# Side-chain chemistry at a nanobody interface with a cupin domain

A surface made of short strands and glycine-containing loops poses a mixed chemical problem: it offers a binder exposed backbone, a few hydrophobic side chains and several acidic groups close together. The target here was such a protein, a cupin type-2 domain-containing protein from Planctomycetota, and the binder was a nanobody. All structures and binding effects described below were computed, and none was measured.

Target sequence: MTSPEKVLIIDLNEKPENQRILAGRPQTCGMRSGRVYLAPGKSCGQHSTKDCEELLVFLSGSGELLIGEEDVYQVGQGKVTYIPPQTAHDVSNTGIEPLIYVYCVAPVADDMGE

Starting nanobody: QVQLQESGGGLVQAGGSLRLSCAVSGISVSLVVVYWYRQAPGKQRELVAIILRDGEANYADSAKGRFTISRDNTKNTVYLQMDNLKPEDTAVYYCNARYFYSEYWGQGTQVTVSS

Residues are numbered sequentially along each chain, without an antibody numbering scheme. Each variant was made from the running best and compared with it, and swap positions always refer to the binder.

## The G41 loop and the CDR3 aromatics

The first variant combined Y to S at position 35 with I to H at position 50, and it appeared to impair modeled binding severely. Binder Y35 had rested against target G41, and I50 against target G95; the variant could not be placed reliably. Glycine leaves backbone open to a broad or nonpolar partner, but either swap could have caused the loss.

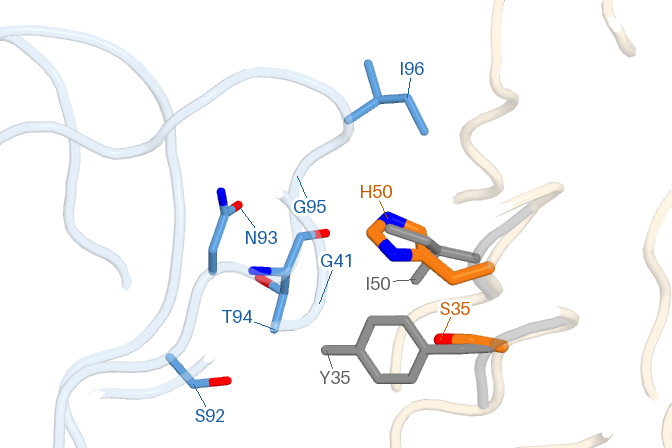
Y to S at position 35 and I to H at position 50, overlaid on the earlier pose near target G41 and G95, with old side chains gray, new ones orange and target residues blue. The close-ups each come from a single predicted structure, whose polar contacts are dashed; the text counts only contacts that most of the models share.

L to V at position 52 with F to L at position 100 was predicted to be highly detrimental. Binder L52 had touched target T94, while the F100 ring lay along target L66 through V72. No dependable pose remained. Both replacements were hydrophobic but smaller, suggesting that reach or shape mattered at one or both sites.

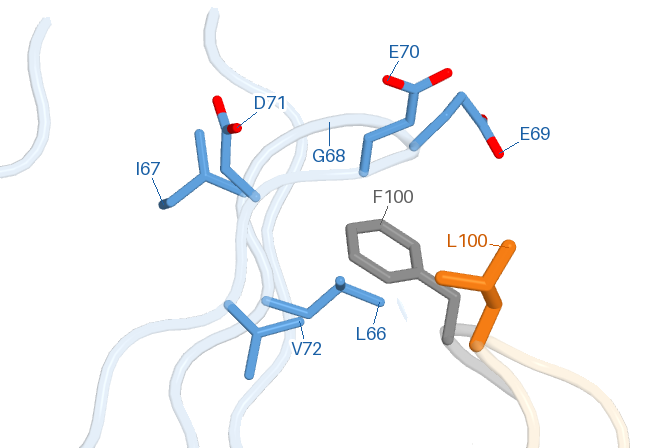
F to L at position 100, with target L66 through V72.

After Y to W at position 35 and Y to Q at position 101, predicted binding was far worse than that of the running best. Binder Y101 had contacted target Q46, L66, G68, H89 and D90 and hydrogen-bonded to the backbone of G68 and A88. The variant's placement was uncertain. Glutamine lacks tyrosine's ring and reach, although the bulkier tryptophan may also have contributed.

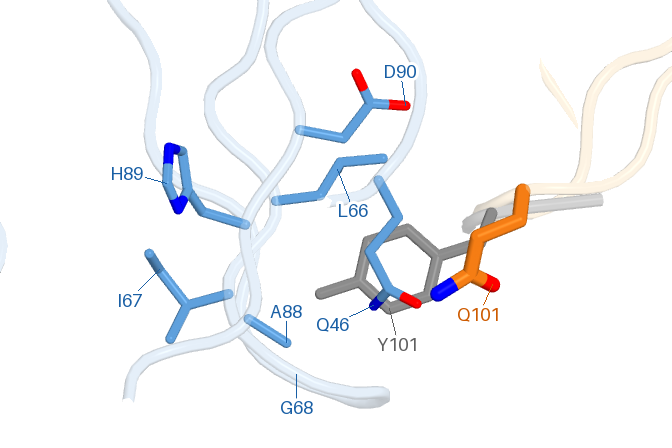
Y to Q at position 101, with target Q46, G68, A88 and H89.

In the model, Y to H at position 101 alone left the binder worse at binding. Histidine touched and hydrogen-bonded to target Q46 but lost tyrosine's other contacts, and binder F100 slipped off target I67 and G68. The shorter ring probably could not both fill the site and reach the backbone.

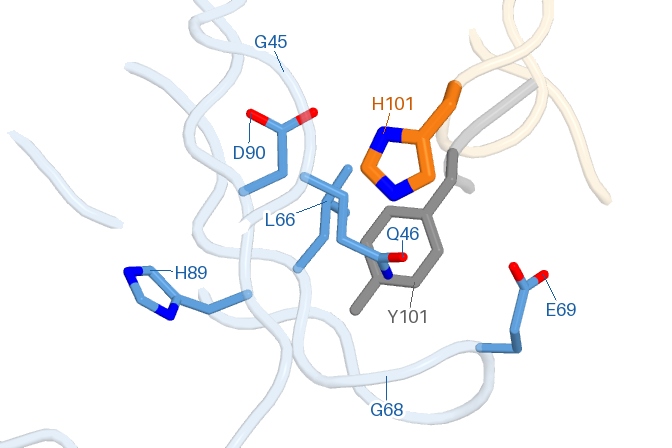
Y to H at position 101, with target Q46, L66, G68 and H89.

## The G95 loop, the G41 backbone and the acidic stretch

I to T at position 50 with R to N at position 98 probably meant a large loss in predicted affinity. Binder I50 had covered target G95, and R98 had hydrogen-bonded to the backbone of target G41. The binding mode became unclear. Threonine offers less nonpolar surface and asparagine less reach, and their effects were not separated.

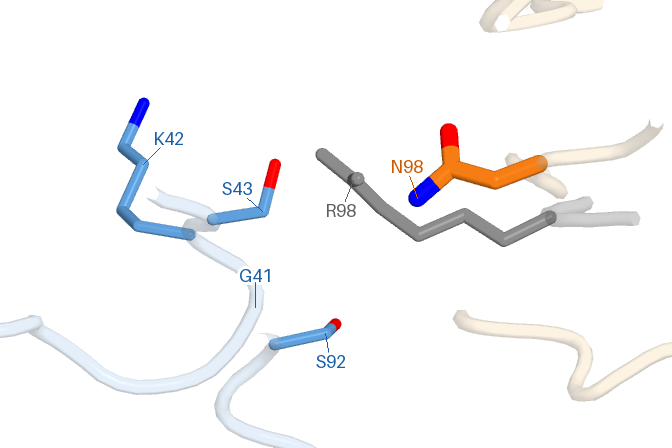
R to N at position 98, superimposed on the earlier pose beside target G41 and S43.

With Y to Q at position 35 and Y to E at position 59, computed binding was about the same as for the running best, which was retained. Binder Q35 only grazed target G41, and position 59 stayed at the fringe of target I96. Binder Y37 gained a hydrogen bond to the G41 backbone, I50 shifted from target G95 to T94, and D61 approached the like-charged target E97. Binder V33 lost target T94, and F100 lost I67. These changes may have offset one another, and a ring at position 35 seemed dispensable.

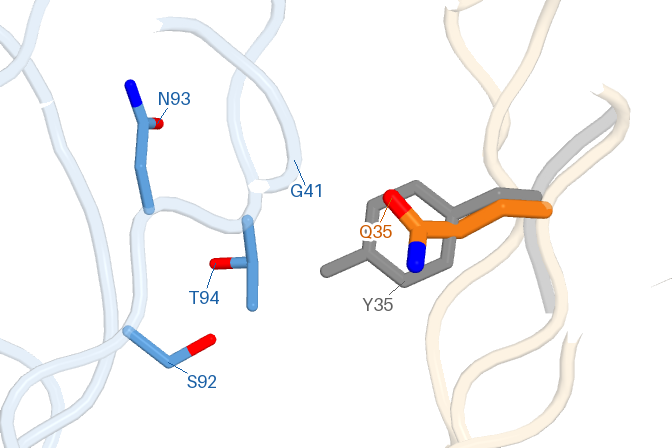
Y to Q at position 35, with target G41 and T94.

F to D at position 100 with Y to D at position 101 appeared to impair modeled binding greatly, leaving no trustworthy pose. The two rings had supplied most of the contact around target L66 and G68. Aspartates remove that surface and would probably be repelled by target E69, E70, D71 and D90.

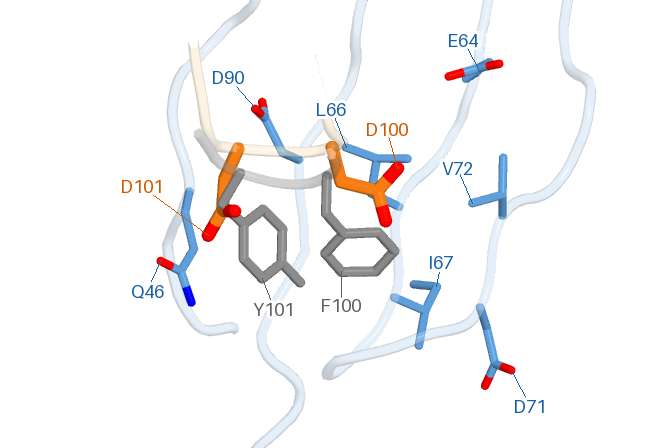
F to D at position 100 and Y to D at position 101, set on the earlier pose near target L66, D71 and D90.

## Around target E64 and S43

V to S at position 29 with V to H at position 33 was predicted to be beneficial, and this variant became the running best. Position 29 made no steady contact before or after. Binder V33 had touched target T94, whereas H33 lay against target E64 and hydrogen-bonded to it. Binder I50 added target I96, while F100 lost I67. A donor meeting a carboxylate was the likeliest explanation, although neither swap was tried alone.

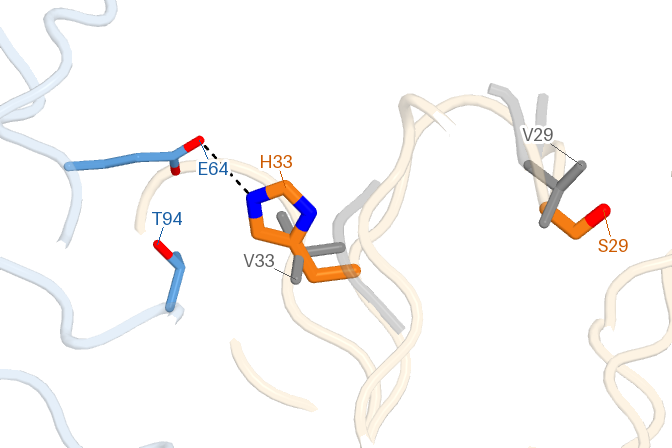
V to H at position 33 and V to S at position 29, with target E64 and T94.

Predicted binding after D to S at position 54 and R to Q at position 98 was much worse than that of the running best. Binder D54 had no steady partner, but R98 by now hydrogen-bonded to target S43 as well as the G41 backbone. The variant found no convincing placement. Suspicion fell on the glutamine, which is shorter than arginine and has fewer donors.

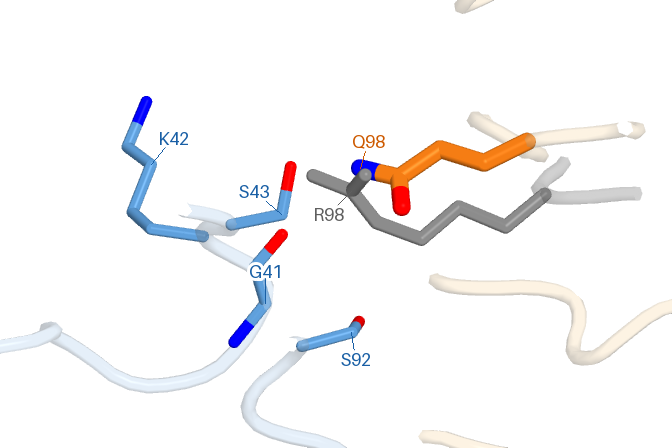
R to Q at position 98, overlaid on the earlier pose near target G41 and S43.

In the model, I to V at position 50 with R to M at position 53 left the binder far worse at binding, and its orientation unresolved. Binder I50 had touched target G95 and I96, and R53 had formed a salt bridge with target E64. Valine trims the nonpolar contact and methionine cannot form the bridge, so either could have mattered.

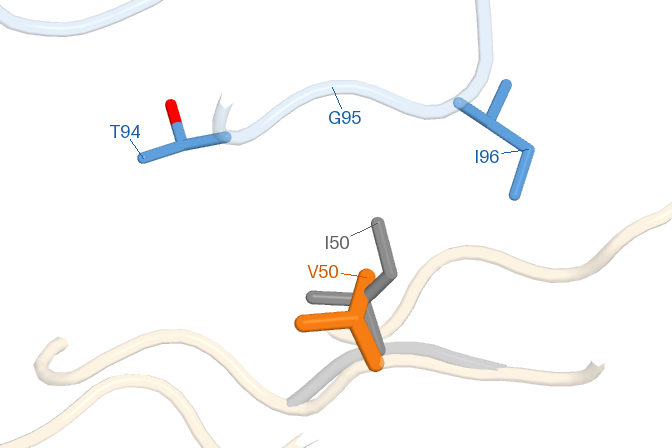
I to V at position 50, placed on the earlier pose beside target G95 and I96.

R to T at position 98 alone probably brought a large loss in predicted affinity, with no reliable pose. Threonine is presumably too short to reproduce arginine's hydrogen bonds to target G41 and S43. This isolated position 98 and fitted the earlier results with asparagine and glutamine.

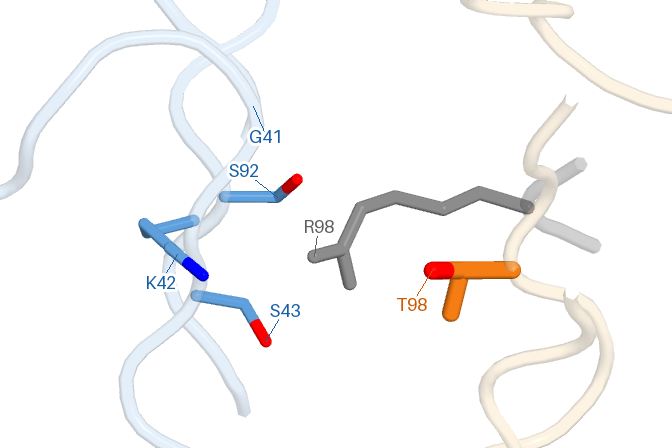
R to T at position 98, superimposed on the earlier pose near target G41 and S43.

## Contacts along target L66 to V72 and beside G41

With I to Y at position 50 and F to N at position 100, computed binding was far weaker than for the running best. The complex was too uncertain to give new contacts. Tyrosine may have crowded target G95 and I96, where isoleucine had fitted, while the small, polar asparagine was unlikely to cover L66 and V72 as phenylalanine had.

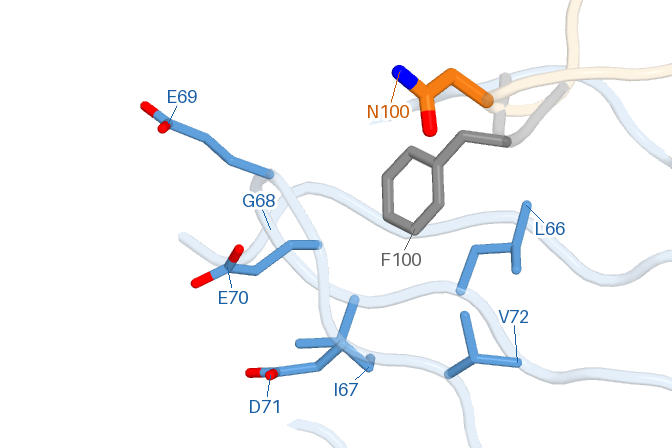
F to N at position 100, set on the earlier pose along target L66 through V72.

Y to F at position 35 with Y to D at position 101 appeared to impair modeled binding severely, and no pose could be trusted. The first swap removed only a hydroxyl near target G41. The second removed the ring that reached the backbone of target G68 and A88 and put an acid near D90, making it the likelier cause.

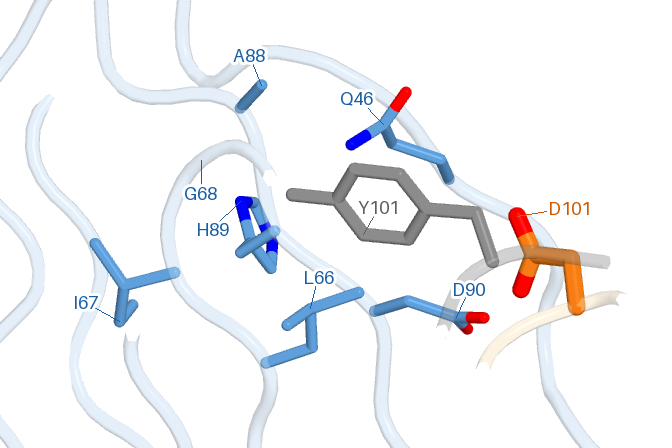
Y to D at position 101, with target G68, A88 and D90.

Y to K at position 35 with Y to H at position 101 was predicted to be strongly detrimental, again without a credible placement. Histidine had already lost most of tyrosine's contacts in the starting background. A lysine charge beside target G41 may have added to the cost, although the differing backgrounds prevented a clean comparison.

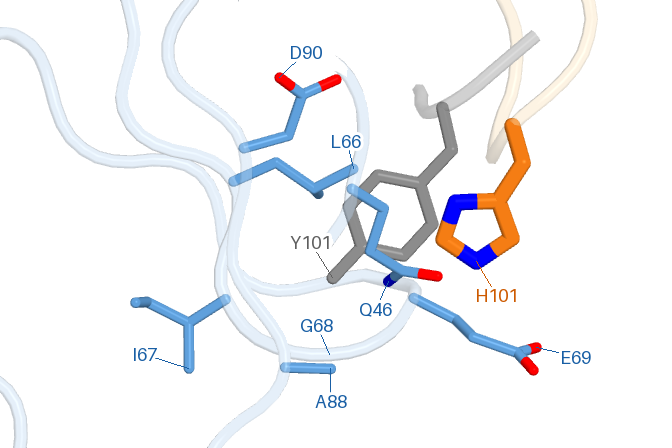
Y to H at position 101, with target Q46, G68 and D90.

## The CDR1 and CDR2 side of the interface

Predicted binding after E to K at position 56 was on par with that of the running best, and the swap was not kept. Neither side chain touched the target steadily, which probably explained why reversing the charge mattered so little.

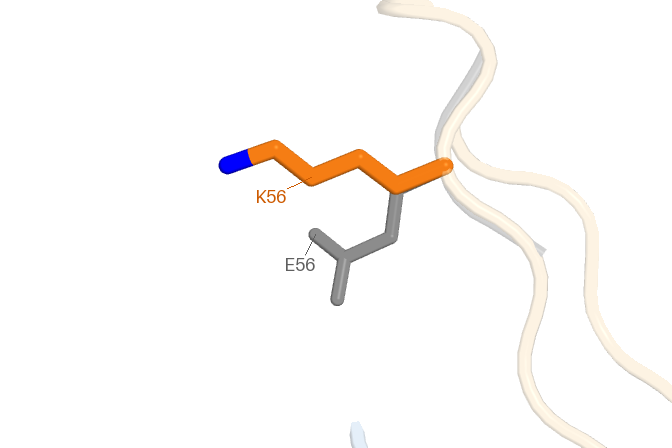
E to K at position 56, with no target residue close enough to draw.

In the model, R to Y at position 53 left the binder much worse at binding, with no well-defined pose. Arginine had paired with target E64, and neutral tyrosine cannot form that salt bridge. As with methionine, the lost charge was a plausible cause, though the ring may also have fitted poorly.

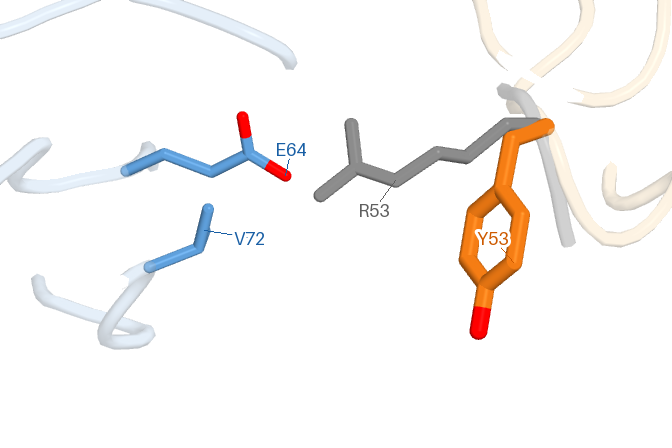
R to Y at position 53, overlaid on the earlier pose near target E64 and V72.

Y to F at position 35 alone probably gave a gain in predicted affinity, and it was carried forward. Binder F35 kept the contact with target G41 and added T94, although R98 lost its bond to target S43. Shedding a hydroxyl with no hydrogen bond to the target may have let the ring settle more closely. The result also pointed to D101 as the liability in the earlier pairing.

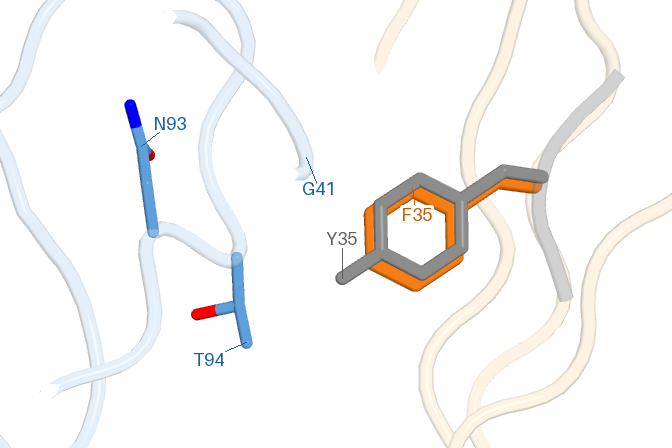
Y to F at position 35, with target G41, N93 and T94.

With V to L at position 32 and A to I at position 57, computed binding was stronger than for the running best, and both swaps were kept. Neither position touched the target steadily, before or after. Elsewhere, binder L52 met target T94, N58 met target I96, and R98 regained target S43. The larger side chains may have adjusted the loops, but the contacts did not reveal how, or which swap mattered.

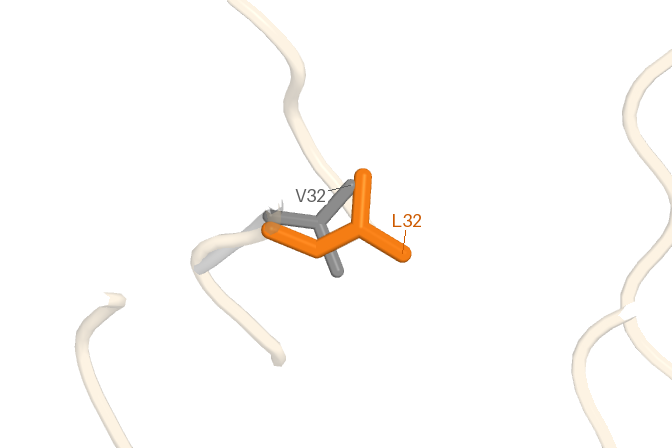
V to L at position 32, with no target residue near enough to show.

## What the target wants from a binder

That variant was the best overall, with a confidently modeled interface and far better predicted binding than the start. It carried S29, L32, H33, F35 and I57.

Final nanobody: QVQLQESGGGLVQAGGSLRLSCAVSGISSSLLHVFWYRQAPGKQRELVAIILRDGEINYADSAKGRFTISRDNTKNTVYLQMDNLKPEDTAVYYCNARYFYSEYWGQGTQVTVSS

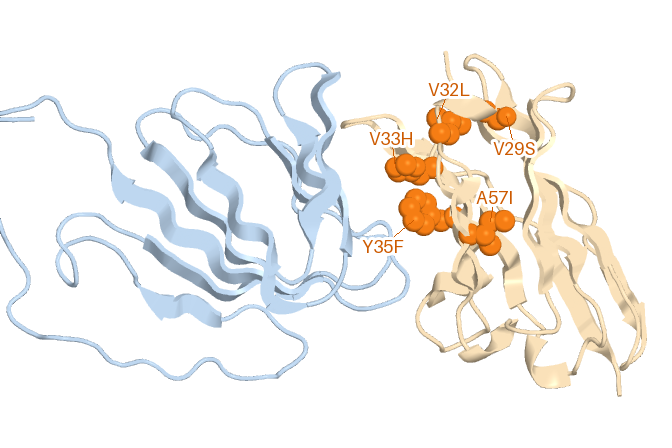
The final complex, with the target pale blue, the binder pale orange and side chains that differ from the start as orange spheres.

The predictions favored a CDR3 with tyrosine at position 101 to reach the backbone of target G68 and A88, and arginine at 98 to bond with target G41 and S43. They also favored phenylalanine at 100 along target L66 to V72, although it was only ever replaced alongside another swap. Near target E64, they favored a donor such as binder H33 and the retention of R53, even though its salt bridge was not among the final contacts.

Around target P40, G41 and T94 to I96, the models favored nonpolar cover from binder F35, L47, I50 and L52, with direct evidence for phenylalanine over tyrosine at 35. They argued against shortening the side chains at 98, 100 and 101, placing acids in CDR3 beside the target's own carboxylates, and removing the charge at 53.